The target is a bacterial protein of the nuclear transport factor 2 family, or possibly one domain of it: MIENFFKRYEGFFAQSLNGEVDAKEMAELYAREFIAASPIGVMAGKNNSEFQQVMAQGYEQYRKIGTKGMRVRGIRVSPIDELHCVAHVAWTATYANANNPSIEIDFDVHYLLQELKGKLHIFGWVSGNEEELLKEYGVI

The starting design is a 77-residue minibinder: SKKLTPEEREYVEEKMERAVEILRAYSARNGGGNGKGYVSFDNLIFLMLYIYNAASSFDADEEDIQELLEALFELLQ

The site combines target helices bearing F13, E50, V54, M55 and Y62, strands bearing M43, F107 and S127, and a loop containing P39 and I40. The binder meets it with its second helix, the preceding loop and parts of its other helices. All structures and outcomes here come from computation and are untested in the laboratory. Each candidate is compared with the current lead, initially the starting design.

What happens when F41Q puts an amide in the binder's second helix?

Prediction: A large loss, with no reliable binding arrangement. Binder F41 lies against target F13, M55, G58, Y59 and Y62, and polar glutamine is probably a poor substitute for a ring in these greasy surroundings.

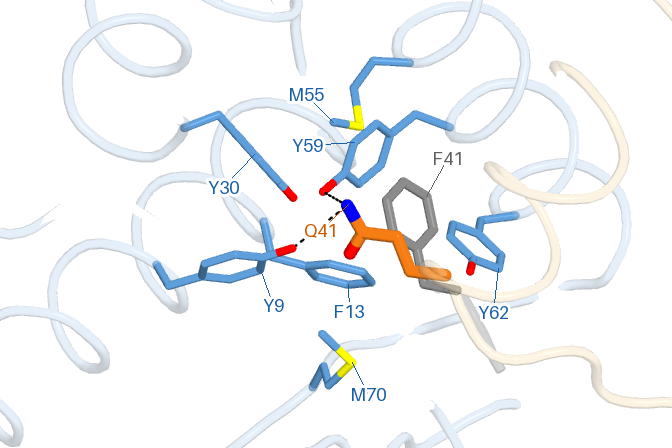
F41Q near target F13, M55, Y59 and Y62, with the old side chain gray, the new one orange and target residues blue. Here and below, any dashes link polar atoms that lie close in one sampled model; the text counts only contacts that most of the models share.

How does Y38I+F46Y fare, changing the loop and second helix?

Prediction: Essentially no change. Binder Y46 keeps most of phenylalanine's contacts and hydrogen-bonds to the target's G41 backbone. The smaller binder I38 retains target Y95 but loses A93, I105 and F107. The effects may cancel, or both may be small.

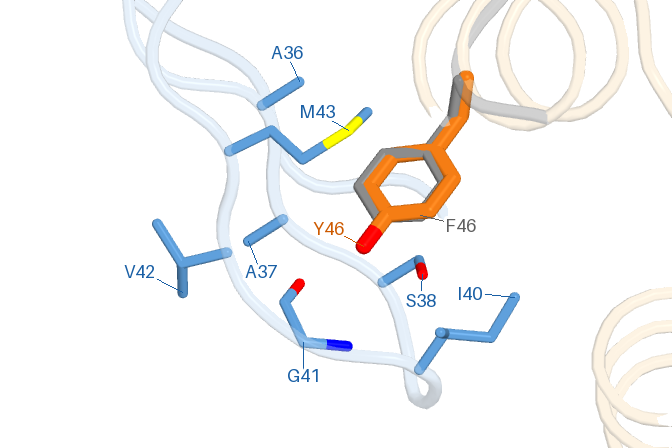
F46Y beside target A36, S38, G41 and M43.

What about F46V+N53Y, both in the second helix?

Prediction: The modelled interaction gets weaker. Binder V46 reaches target W125 but gives up A36, A37, S38 and G41, while binder Y53 settles against target M43. Losing the ring's broad coverage plausibly outweighs the additions.

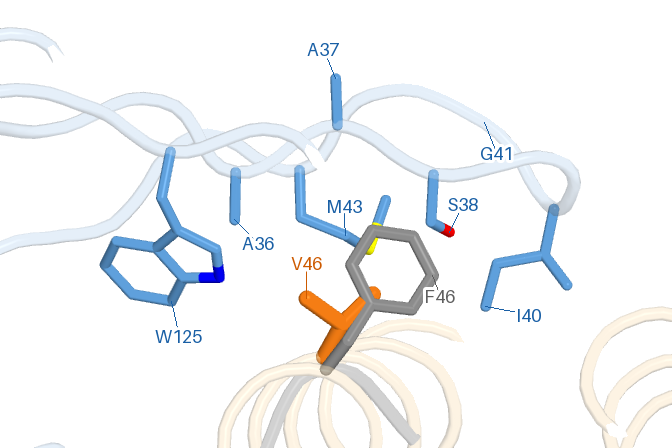
F46V beside target A36, I40, M43 and W125.

What does S40P+F46Y do?

Prediction: The pair is neutral. In the binder's loop, P40 touches target F107 just as serine does. Binder Y46 hydrogen-bonds to target S38 and the G41 backbone, without evident overall benefit.

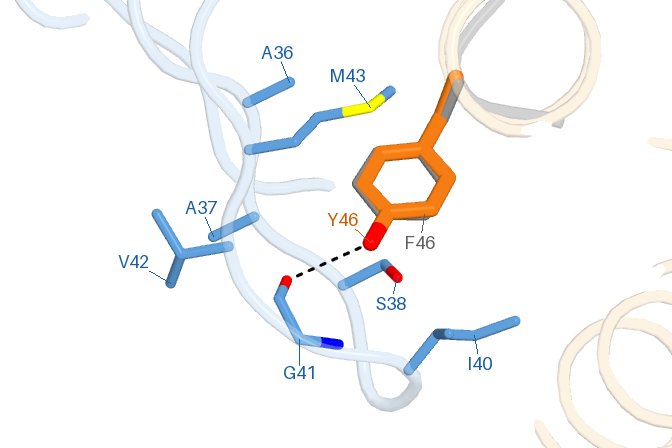
F46Y near target S38, G41 and V42.

Does G35S+N43Q make a difference?

Prediction: Hardly any. Binder loop position 35 only grazes target Y95 and I105 either way. The longer binder Q43 loses asparagine's hydrogen bond to target S127, suggesting that this bond is dispensable.

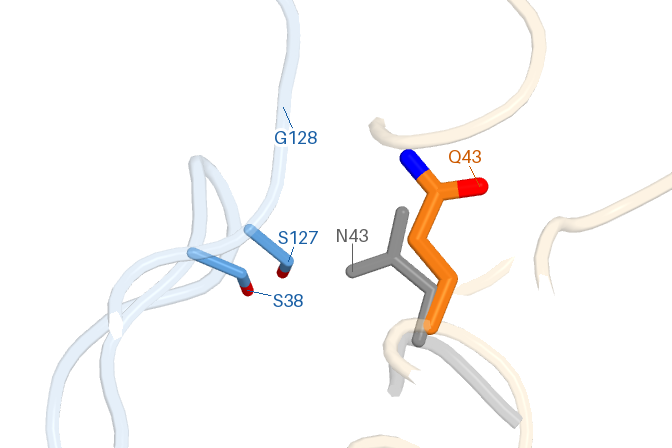
N43Q near target S127 and G128.

How does the binder respond to I22Y+I45V, in its first and second helices?

Prediction: The pair is deleterious. Binder Y22 keeps the contact with target P39, while the shorter binder V45 holds target M55 but trades V54 for W125. Binder Y50 also leaves target I40. Looser hydrophobic packing could be responsible, though neither mutation is tested alone.

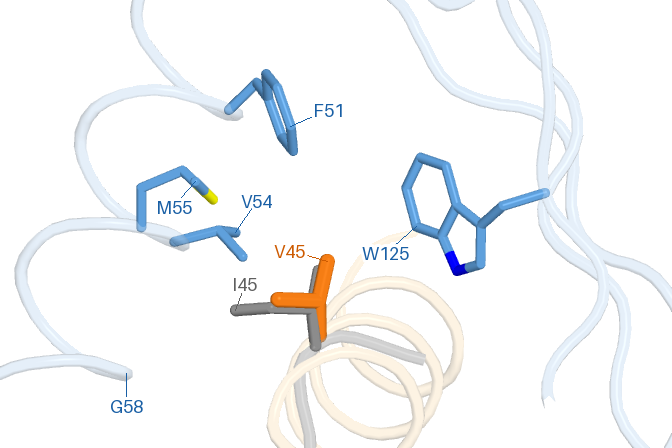
I45V among target V54, M55 and W125.

What follows from K36Q+L69K, in the loop and third helix?

Prediction: A severe loss, leaving the binder's placement uncertain. Binder K36 and L69 only brush target Y95 and Q57, respectively, so the contacts do not explain it. A charge replacing leucine might disturb the binder's own fold.

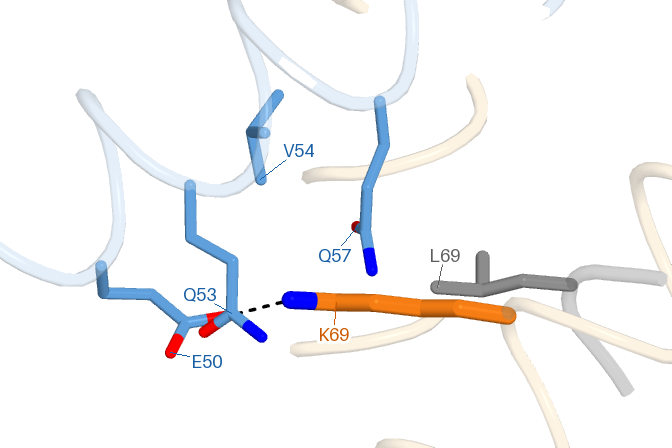
L69K near target E50, V54 and Q57.

Where does I22L+M48P lead?

Prediction: The modelled interaction gets much weaker, and no dependable complex emerges. Binder I22 rests on target P39, and binder M48 on target V54 and Q57. Proline lacks the backbone NH needed in mid-helix, making it the likelier cause.

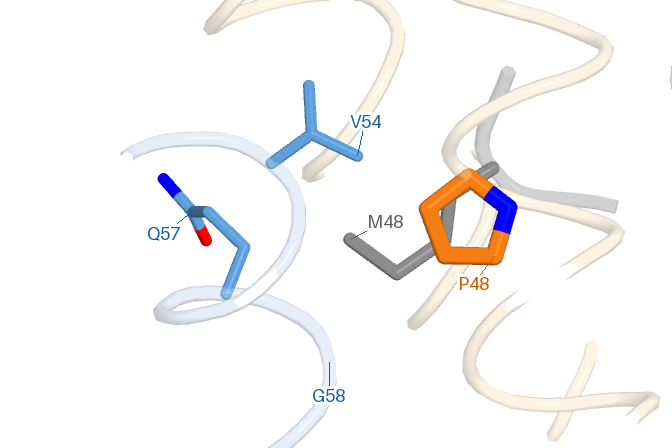
M48P beside target V54, Q57 and G58.

What is the effect of Y38F+Q66L?

Prediction: A loss. Binder F38 keeps target I105 and F107 but leaves A93 and Y95. In the binder's third helix, L66 loses glutamine's light contact with polar target Q53 and Q57, and binder L44 slips off target Q61. Either mutation could contribute.

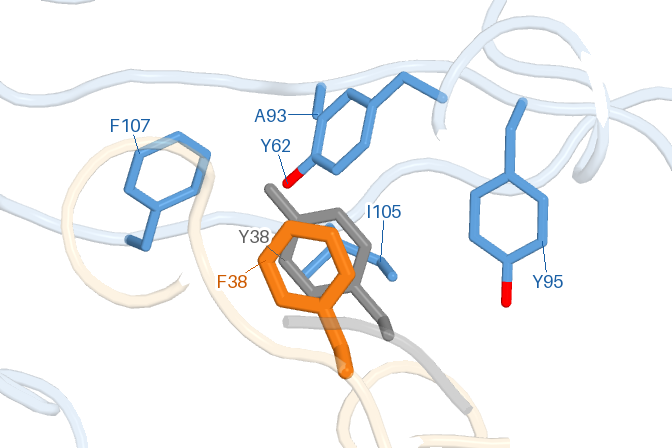
Y38F among target A93, Y95, I105 and F107.

And A19R+M48L, in the first and second helices?

Prediction: This is strongly deleterious, with no trustworthy docking. Binder A19 sits against target I40, where bulky, charged arginine may not fit. Branched leucine may also follow target V54 and Q57 less well than the binder's flexible M48.

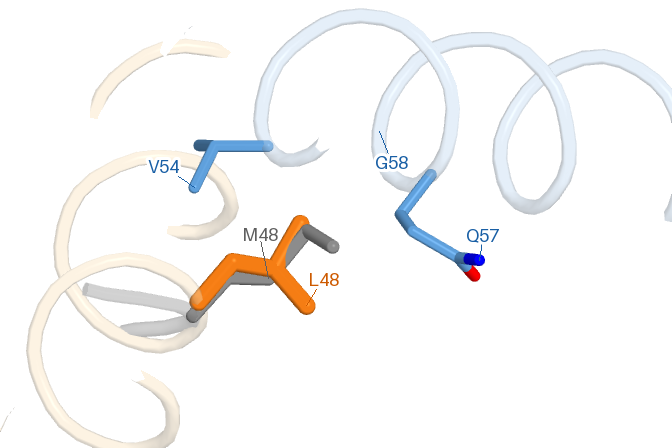
M48L beside target V54, Q57 and G58.

What comes of F46Y+Y52I?

Prediction: A gain, and this candidate becomes the current lead. Binder Y46 keeps all the ring's contacts and hydrogen-bonds to the target's G41 backbone. Further along the helix, binder I52 only skims target E50 and V54, whereas tyrosine leans on E50. The earlier F46Y pairs are neutral, so Y52I or the combination may matter.

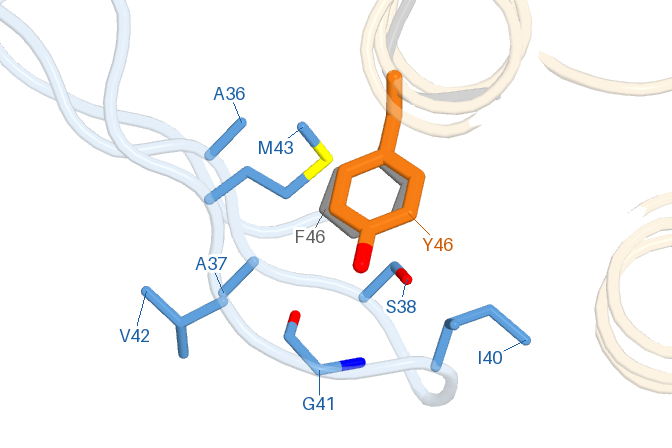
F46Y against target A37, S38, G41 and M43.

How does D42P+S56K, at opposite ends of the second helix, compare?

Prediction: The modelled interaction gets stronger, and both mutations are carried forward. Binder position 42 trades target W125 for F107 and S127 while keeping V109. Proline removes a charge from a hydrophobic patch and suits a helix's first turn. Binder K56 forms a salt bridge with target E50, where serine has no lasting contact. Either could supply the gain.

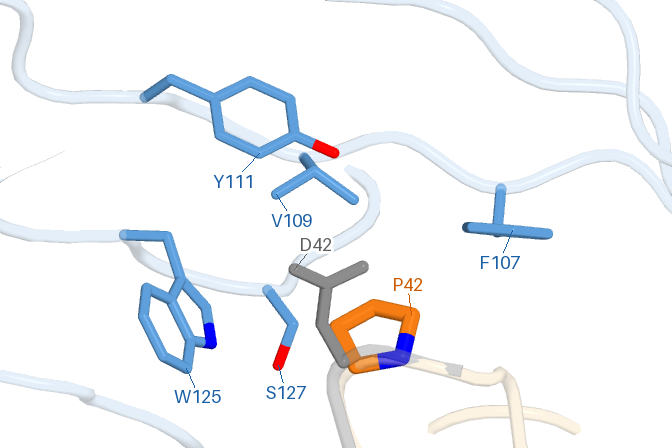
D42P near target F107, V109, W125 and S127.

What does Y38F do alone in this background?

Prediction: It is neutral. Binder F38 loses tyrosine's hydrogen bond to target Y62 and its contact with I65, but retains packing with Y62, Y95 and I105 and adds F107. The hydroxyl appears optional here.

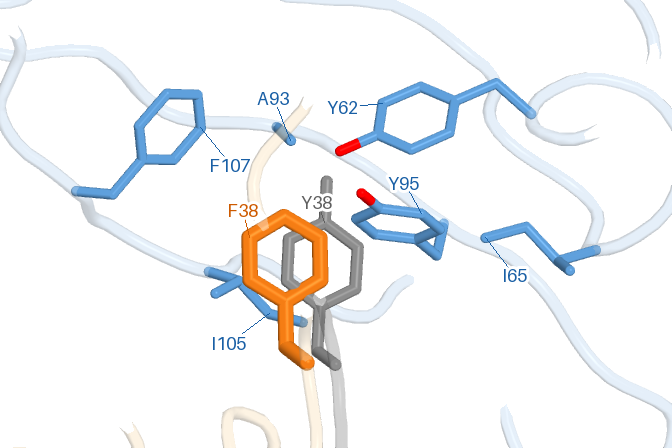
Y38F among target Y62, Y95, I105 and F107.

Does R29E+G35L shift the balance?

Prediction: Not appreciably. In the first helix, binder E29 comes just within reach of target N129. Binder L35 adds packing against target Y95 and I105, but binder N34 loses its backbone hydrogen bond to Y95, perhaps offsetting this.

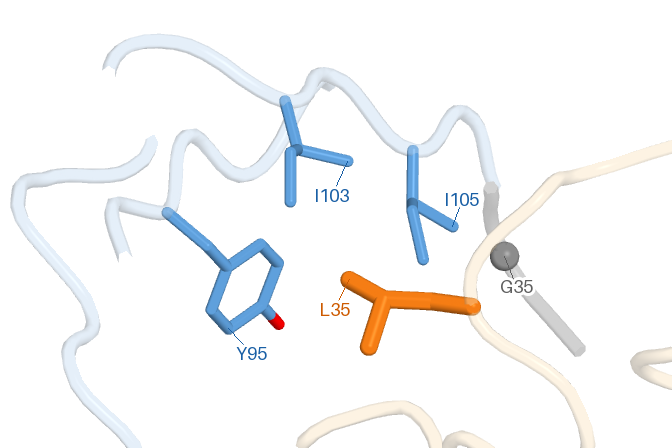
G35L beside target Y95, I103 and I105.

What happens with V39P, in the loop before the second helix?

Prediction: It is beneficial and joins the current lead. Binder position 39 keeps its backbone hydrogen bond to target Y62. Elsewhere, binder I22 gains contact with target P39, and binder Y38 leaves target Y95. Proline may help by stiffening the loop in a suitable shape.

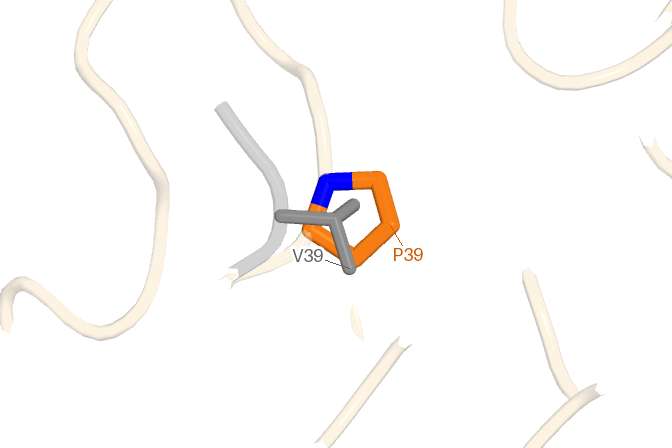
V39P, with no target residue close enough to be drawn.

How does N34G, in the same loop, turn out?

Prediction: Little changes. Binder N34 lies against target I105, whereas glycine only faintly contacts target I65, Y95 and I105. This side chain seems to contribute little.

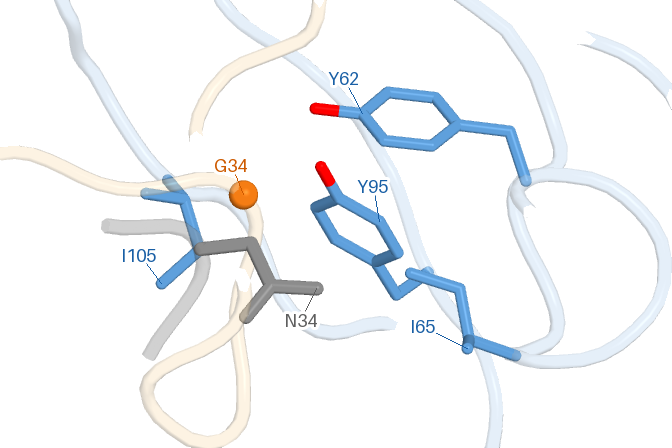
N34G near target I65, Y95 and I105.

The best design carries V39P+D42P+F46Y+Y52I+S56K and has a confidently modelled interface, with a large predicted gain over the start: SKKLTPEEREYVEEKMERAVEILRAYSARNGGGNGKGYPSFPNLIYLMLYIINAAKSFDADEEDIQELLEALFELLQ

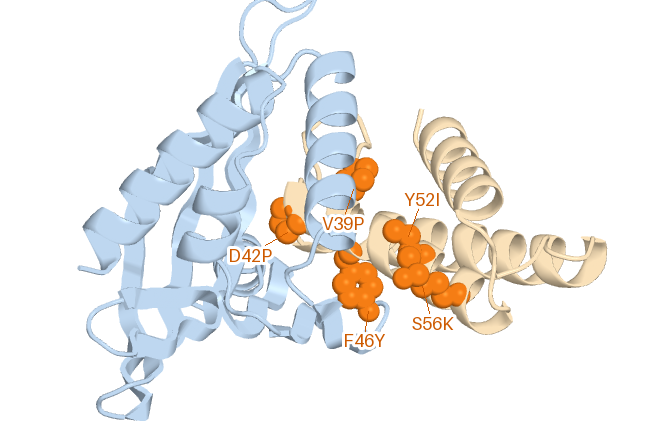
The final complex, with the target pale blue, the binder pale orange and side chains that differ from the start as orange spheres.

The predictions favor a hydrophobic face on the binder's second helix: phenylalanine at 41 against target F13, M55 and Y62, an aromatic ring at 46 along target A36 to M43, and I45, M48 and L49 around target V54. Binder A19, I22 and L23 cover the target's P39 and I40 loop. Proline is favored at binder position 39 and, as a pair, proline at 42 with lysine at 56 opposite target E50. Binder positions 34, 35 and 43 appear more tolerant.

The models argue against glutamine at binder position 41. More tentatively, since these mutations come in pairs, they discourage smaller side chains at 45 and 46, proline or leucine at 48, bulk and charge at 19, and lysine at 69.